The target is a eukaryotic acireductone dioxygenase.

Target sequence: MVEAWYMDESGEDQRAPHRQEPHRPVSLEQLRRLGVFYWKLDADNYETDPDLARIRKEKNYSWMDIIMIHKDKMPDYQDKIKIFYEEHLHLDDEIRYILEGSGYFDVRDKDDKWIRIFTEKGDMITIPAGIYHRFTLDENVCIWLYLLHS

Starting binder sequence: SEDEEEIERVLEEVIKEGIRRMREALAQGKKLTREINKEIALDLIKMVLERYKDSPFMQELFLKKFYESEEIRRAFGQSKETRKELIEEARKM

Structure prediction before any mutation:
């Protein structure tokens, strides 16, 4: 299940949770107000999942790709990890669906504060156009992502 | 007012040109990082200030509307604090 919280100000170890003291959780409704939507889907059957097909049709998510981020299997892994964590935005909504593993999607709120979103297998989120964001693995070593956009 | 209507049209032009430049950067394989977007925004602010070089009133009206605009924030992803910084940098020209 997706969990989210405001990050602490530590600049060390991008793959640590970075929870504030005291912890300041962010609800799914707060994420929805930023344009970040959430679904829980059956990642083991993603190729034929009628729920995924319905969401893609309803949201017009026509483009898709699958990538694996793994230190031993991804060409140029160290460079790509840095690129993923570089803060940026897109001009179209982008969807991230975790097929295996786990990781963090960080998004800025309207006051430029970082919200860290923990995602794991079966979690799908929308990152809306115009919101700065970045990605990192958590303390695990790999993630399989299903990338979608319109 | 007539002046405010003109500035609203200029803001629309800034947004359209900003988006065009962002799409050009994407077509070149670049990411729309905070730094690239700040660079685009700063250049557009400077162009408007030059357009109104003989009217400090119109310059200040533009800067005020740019700072306050939610559409500018959505287009460039810049907080009010960042927009304040861009405005101060543009004034140094």
């Amino acid at each position: 299940m997706v969990e989210a919280w405001y990050m602490d100000e530590s600049g060390e170890d991008q793959r640590a949770p970075h929870r504030q003291e005291p912890h300041r959780p962010v609800s799914l409704e707060q994420l929805r107000r930023l344009g970040v939507f959430y679904w829980k889907l059956d990642a083991d059957n993603y190729e034929t999942d009628p729920d995924l097909a319905r969401i893609r049709k309803e949201k017009n998510y026509s483009w898709m790709d699958i990538i694996m981020i793994h230190k031993d299997k991804m060409p140029d892994y160290q460079d790509k990890i840095k690129i993923f964590y570089e803060e940026h935005l897109h001009l179209d909504d982008e969807i991230r669906y975790i097929l295996e593993g786990s990781g963090y999607f960080d998004v800025r709120d309207k006051d430029d504060k970082w919200i860290r979103i923990f995602t794991e297998k079966g979690d799908m989120i929308t990152i809306p156009a115009g919101i700065y964001h970045r990605f990192t693995l958590d303390e695990n070593v790999c993630i399989w992502l299903y990338l979608l956009h319109s | 007012s007539e002046d405010e209507e003109e500035i609203e049209r200029v803001l629309e032009e800034v947004i359209k040109e900003g988006i065009r430049r962002m799409r050009e950067a994407l077509a070149q394989g670049k990411k729309l990082t905070r730094e690239i977007n700040k660079e685009i925004a700063l250049d557009l602010i400077k162009m408007v200030l030059e357009r109104y070089k003989d009217s400090p009133f119109m310059q200040e009206l533009f800067l005020k509307k740019f700072y306050e605009s939610e559409e500018i924030r959505r287009a460039f992803g810049q907080s009010k604090e960042t927009r304040k910084e861009l405005i101060e940098e543009a004034r140094k020209m």

All structures and binding outcomes described here are computed, and none has been measured.

## Mutant 1: positions 23, 26 and 79

This mutant changes the binder's arginine 23 to proline, leucine 26 to aspartate and serine 79 to aspartate. Arg23 and Leu26, in helix 1, rest against target Leu91, while the loop residue Ser79 hydrogen bonds to target Asp112.

Predicted binding is much weaker, with no reliable placement of the binder, so the starting design remains the parent sequence. Any of the three could be responsible: proline disrupts helices, Asp26 brings charge to a nonpolar contact, and Asp79 would face another carboxylate.

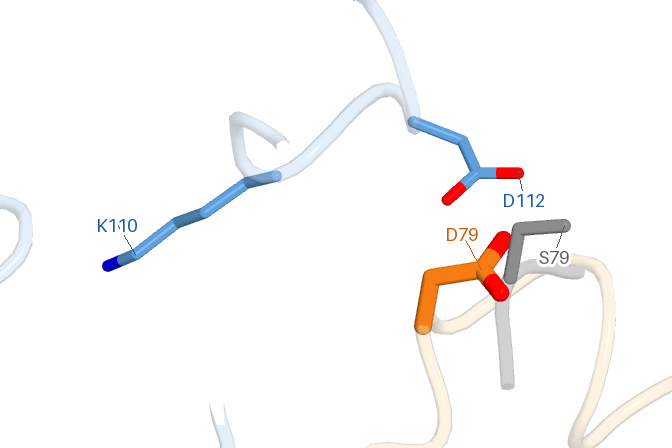
Serine 79 to aspartate near target Lys110 and Asp112, with the old side chain gray, the new one orange and target residues blue. Throughout, dashed lines are the polar contacts of just the one model drawn; only those that persist from model to model count as bonds in the text.

## Mutant 2: position 59

Glutamine 59 to arginine alters a residue in binder helix 3 that has no lasting contact with the target.

Predicted affinity is essentially unchanged, and the substitution is dropped. Arg59 also stays clear of the target. Binder Lys31 gains a salt bridge to target Glu86, without evident benefit.

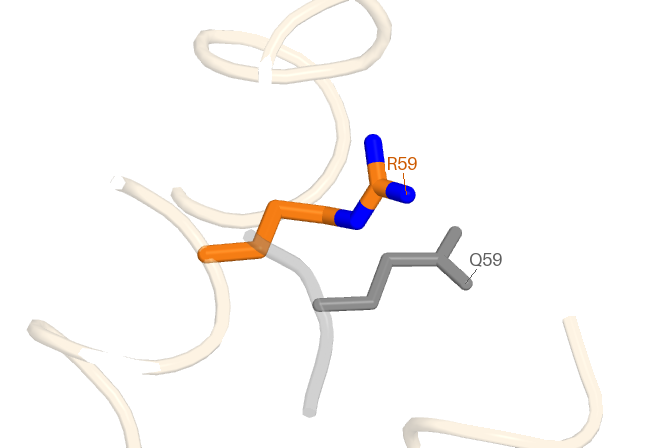
Glutamine 59 to arginine, with no target residue near enough to show.

## Mutant 3: positions 32, 34 and 77

The substitutions are leucine 32 to isoleucine, arginine 34 to histidine and glycine 77 to alanine. Binder Leu32, in a loop, forms a backbone-to-backbone hydrogen bond with target Leu89 and nestles against Leu89 and Leu91. Binder Arg34, in helix 2, makes salt bridges to target Glu87 and Asp112 and lies against Tyr132, close to the like-charged Arg108. Binder Gly77, in another loop, grazes target Leu89, Gly130 and Tyr132.

The combination is expected to hurt greatly and is discarded. No dependable complex emerges. Histidine, shorter and mostly neutral, probably cannot replace the salt bridges, though either loop substitution may also contribute.

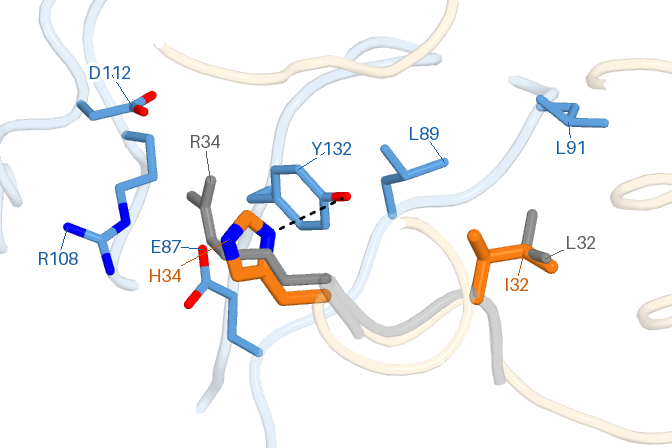
Leucine 32 to isoleucine and arginine 34 to histidine, with target Glu87, Leu89, Leu91, Arg108, Asp112 and Tyr132.

## Mutant 4: position 32

Leucine 32 to lysine replaces only the binder side chain that sits against target Leu89 and Leu91.

This is expected to reduce affinity sharply, and the parent sequence stands. The binding mode becomes uncertain. Lysine could still offer the backbone hydrogen bond, so the likely problem is a charged, flexible side chain where nonpolar packing is needed.

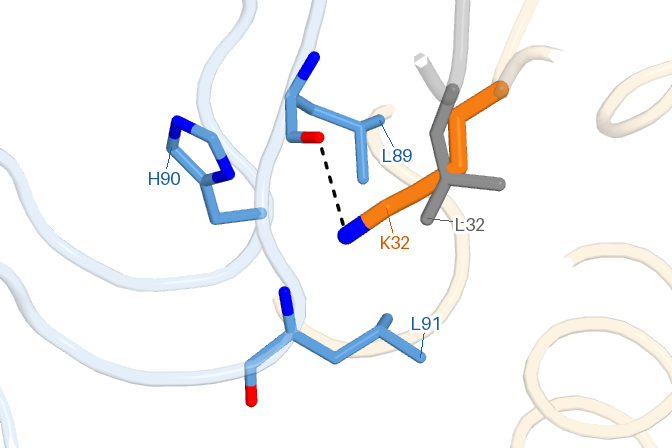
Leucine 32 to lysine beside target Leu89, His90 and Leu91.

## Mutant 5: positions 31, 34 and 76

Here lysine 31 goes to glutamate, arginine 34 to methionine and phenylalanine 76 to leucine. The binder's loop residue Lys31 lies against target Ile83 and His88 and hydrogen bonds to the Ile83 backbone. Binder Arg34 pairs with target Glu87 and Asp112, and the backbone of Phe76, in helix 4, hydrogen bonds to target Tyr132.

Predicted binding is weaker, and the mutant is set aside. Its position on the target is unresolved. Removing positive charge and adding negative charge plausibly suits this acidic surface poorly, but the individual effects cannot be separated.

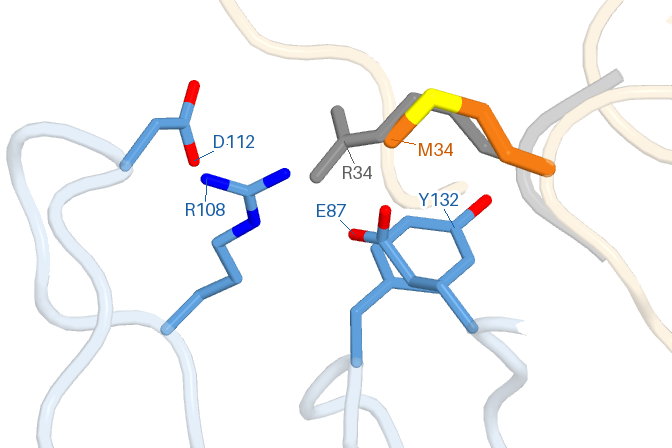
Arginine 34 to methionine among target Glu87, Arg108, Asp112 and Tyr132.

## Mutant 6: position 33

Threonine 33 to asparagine changes a binder loop residue that leans on target Glu86.

It is expected neither to help nor to hurt, and Thr33 stays. Asn33 only brushes target Glu87 and Tyr132, suggesting that threonine's contact is dispensable.

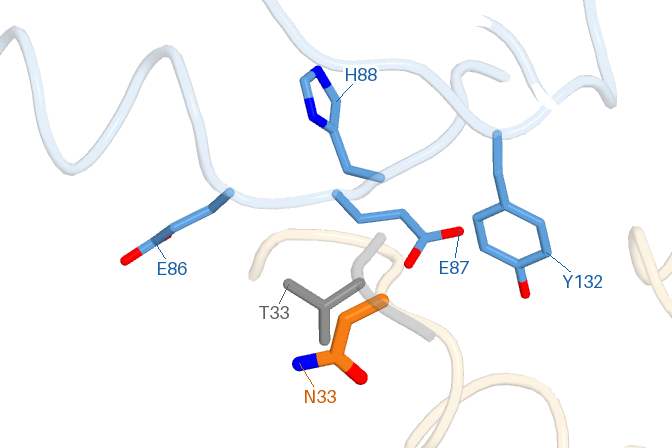
Threonine 33 to asparagine, with target Glu86, Glu87, His88 and Tyr132.

## Mutant 7: position 32

Leucine 32 to aspartate puts a short, acidic side chain at the binder's contact with target Leu89 and Leu91.

Predicted binding is far weaker, so Leu32 is retained. No trustworthy arrangement of the chains is found. Since lysine fares similarly, losing the leucine's nonpolar fit probably matters more than the sign of the charge.

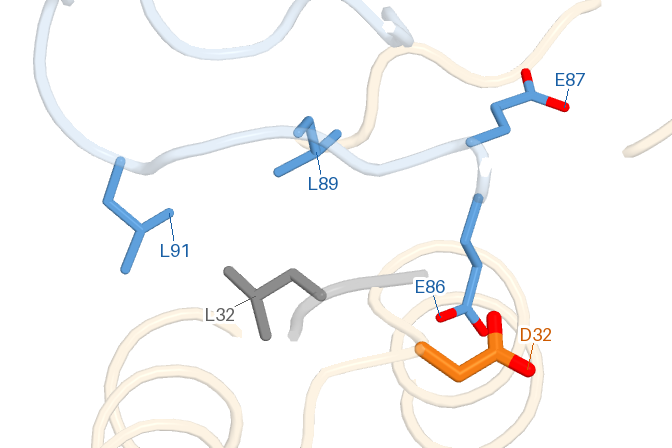
Leucine 32 to aspartate, overlaid on the parent's pose, with target Glu86, Glu87, Leu89 and Leu91.

## Mutant 8: position 70

Glutamate 70 to arginine reverses a charge in binder helix 4, at a position without persistent target contacts.

Expected affinity stays about level, and the parent sequence is kept. Arg70 finds no stable partner on the target either, which may explain the indifference.

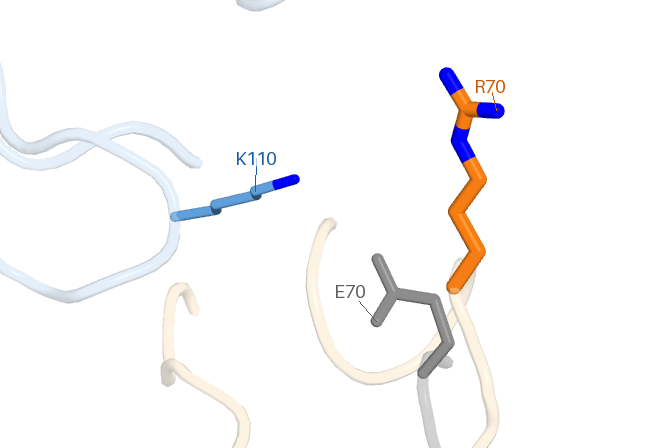
Glutamate 70 to arginine, shown with target Lys110.

## Mutant 9: positions 26, 34 and 76

This mutant combines leucine 26 to valine, arginine 34 to tyrosine and phenylalanine 76 to glutamate. In the parent, these binder residues respectively touch target Leu91, form salt bridges with Glu87 and Asp112, and bond to Tyr132 through the backbone.

Together they are expected to reduce affinity and are not adopted. The binder cannot be placed with confidence. Every replacement of Arg34 so far removes its positive charge and accompanies a loss, which points to the salt bridges, although other substitutions are always present.

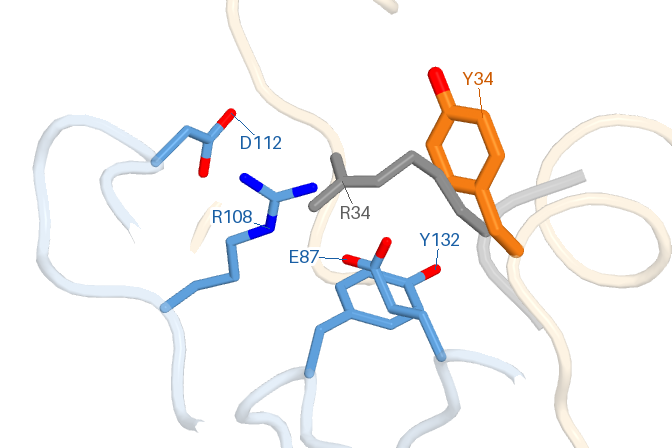
Arginine 34 to tyrosine, with target Glu87, Arg108, Asp112 and Tyr132.

## Mutant 10: position 74

Arginine 74 to lysine preserves the charge of a residue in binder helix 4 that just reaches target Gly130.

The substitution is expected to help, and this mutant becomes the parent sequence. Lys74 keeps the same faint contact, while binder Gln78 loses its hydrogen bond to target Tyr132. The contacts do not explain the gain.

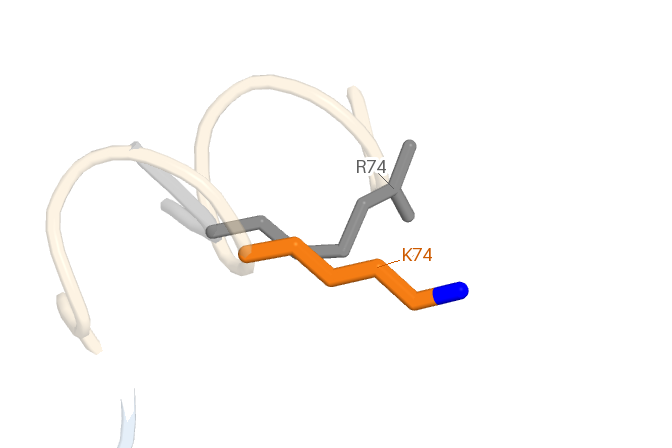
Arginine 74 to lysine, with no target residue within drawing range.

## Mutant 11: position 31

Lysine 31 to histidine replaces the binder side chain that touches target His88 and hydrogen bonds to the backbone of Ile83.

Predicted binding is about the same, so the parent is unchanged. His31 sits against target Ile83, Glu86 and His88 and hydrogen bonds to Glu86 instead, and binder Gln78 regains its bond to target Tyr132. Position 31 apparently does not require lysine.

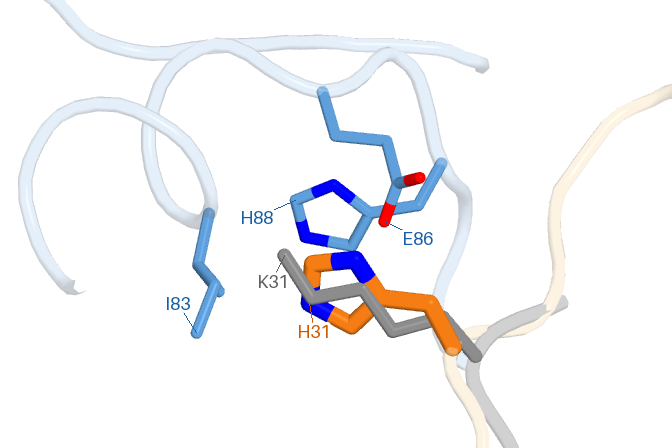
Lysine 31 to histidine beside target Ile83, Glu86 and His88.

## Mutant 12: positions 54, 71 and 80

The binder's aspartate 54 goes to glutamate in a loop, glutamate 71 to arginine in helix 4, and lysine 80 to alanine in helix 5. None of the original residues touches the target consistently.

The set is expected to hurt and is rejected. The new residues make no regular contacts either, and binder Gln78 again bonds to target Tyr132. Nothing here accounts for the loss, though an effect on the binder's own fold is possible.

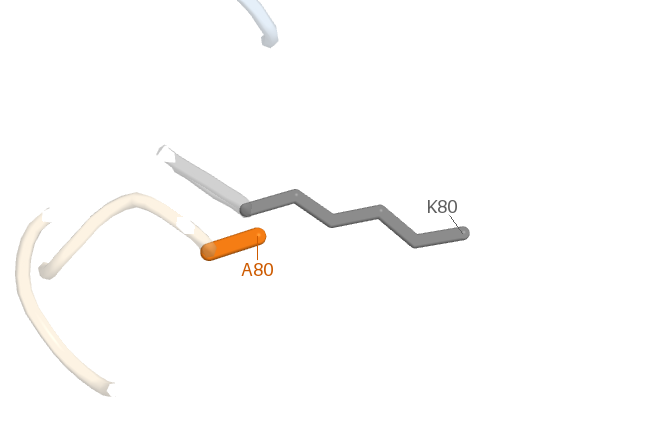
Lysine 80 to alanine, with no target residue close enough to appear.

## Mutant 13: positions 31, 33 and 82

The substitutions are lysine 31 to leucine, threonine 33 to asparagine and threonine 82 to lysine. In the current parent, binder Lys31 contacts target Ile83 and His88, and Thr33 skims target residues 86 to 88 and Tyr132. Binder Thr82, in helix 5, hydrogen bonds to target Asp112.

Predicted binding is stronger, and all three enter the parent sequence. Leu31 lies against target Glu86 and His88, Asn33 remains marginal, and Lys82 only grazes target Asp112. Leucine packing or extra positive charge near the aspartate might offset the lost hydrogen bonds. Asn33 alone is neutral in the earlier background, but the source of the gain is unresolved.

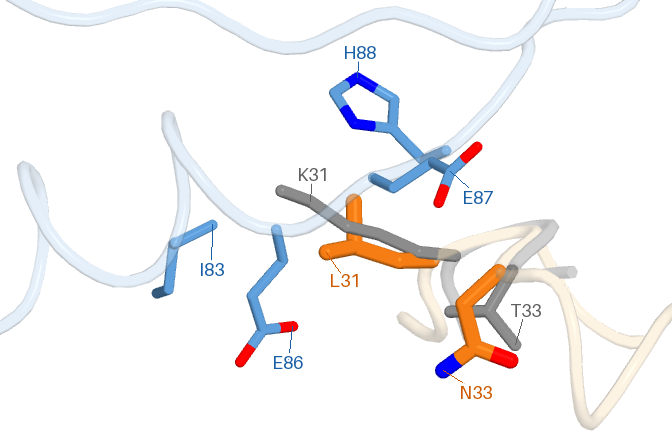
Lysine 31 to leucine and threonine 33 to asparagine, with target Ile83, Glu86, Glu87 and His88.

## Mutant 14: position 78

Glutamine 78 to phenylalanine changes a binder loop residue that now has only glancing contact with target Tyr132.

This is expected to enhance affinity and is carried forward. Phe78 touches the tyrosine just as lightly, so aromatic packing is not a demonstrated cause. Binder Arg73 is no longer close to target Lys110, which may ease some repulsion.

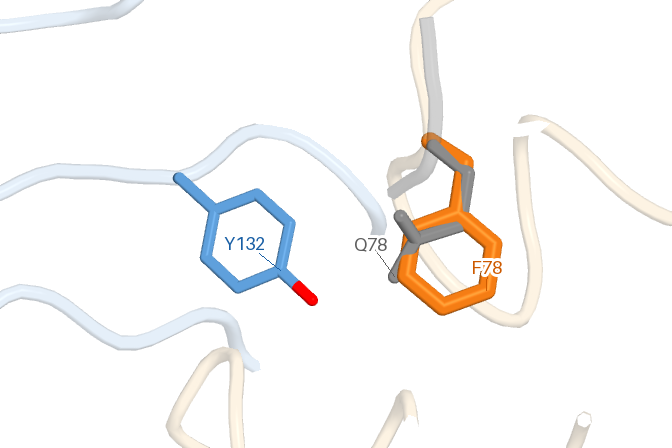
Glutamine 78 to phenylalanine near target Tyr132.

## Mutant 15: position 37

Asparagine 37 to glutamine lengthens a side chain in binder helix 2 that hydrogen bonds to target Tyr132.

Predicted affinity hardly moves, and Asn37 stays. Gln37 gives up the bond and merely brushes target Leu89 and Tyr132, suggesting that this bond is not essential.

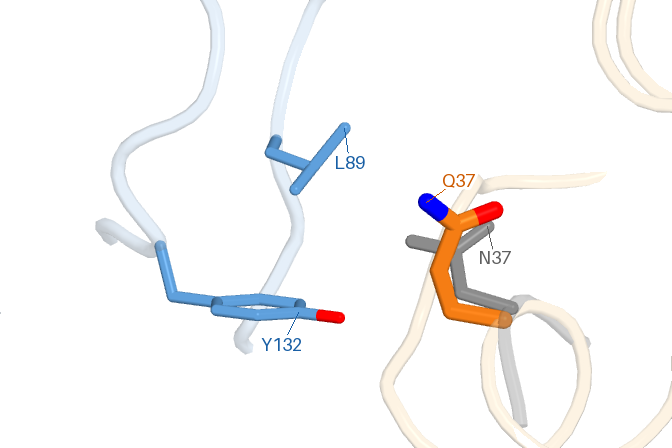
Asparagine 37 to glutamine, with target Leu89 and Tyr132.

## Mutant 16: position 75

Alanine 75 to leucine enlarges a residue in binder helix 4 at the fringe of target Leu89 and Leu91.

Predicted binding is stronger, and the mutant becomes the parent sequence. Leu75 still touches both leucines only lightly. A larger nonpolar group may suit this patch, but the contacts show no clear cause.

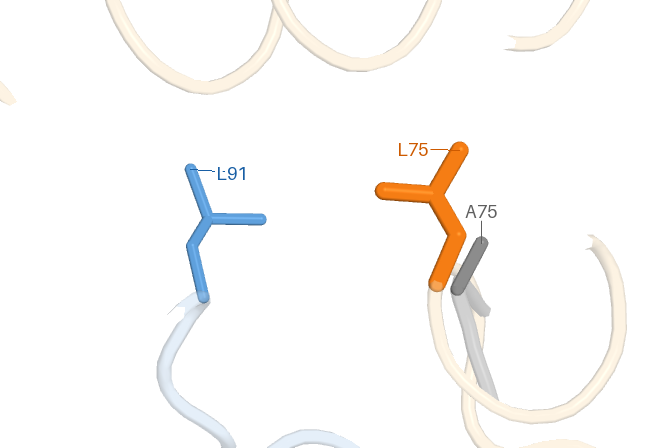
Alanine 75 to leucine near target Leu91.

## What the predictions favor

The best design is mutant 16, which carries Leu31, Asn33, Lys74, Leu75, Phe78 and Lys82. Its interface is modelled with confidence, and its predicted binding is much stronger than that of the starting design.

Final binder sequence: SEDEEEIERVLEEVIKEGIRRMREALAQGKLLNREINKEIALDLIKMVLERYKDSPFMQELFLKKFYESEEIRKLFGFSKEKRKELIEEARKM

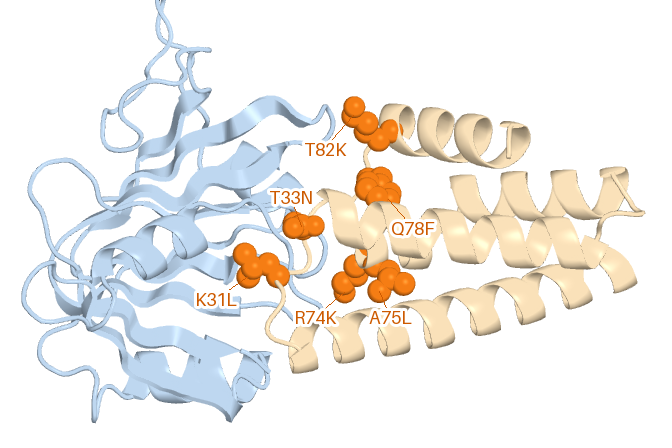
The whole final complex, with the target pale blue, the binder pale orange and side chains that differ from the start as orange spheres.

The predictions favor nonpolar contact with target Leu89 and Leu91. Binder Leu32 is central, supplying both packing and a backbone hydrogen bond, while Met22 and Arg23 also cover target Leu91. At the acidic patch, they appear to favor a long, positive side chain at binder position 34 to bridge target Glu87 and Asp112, with a small hydrogen-bonding residue, Ser79, beside Asp112. Target Tyr132 is held by binder Arg34, the Phe76 backbone and the more replaceable Asn37.

Around this core, the predictions favor lysine at binder position 74, leucine at 75 and phenylalanine at 78, and they tolerate variation at 31 and 33. The clearest thing to avoid is a charge of either sign at position 32. On evidence from combined substitutions only, they also disfavor removing the charge at 34, putting proline in helix 1, and placing acidic residues against the target's leucines or carboxylates.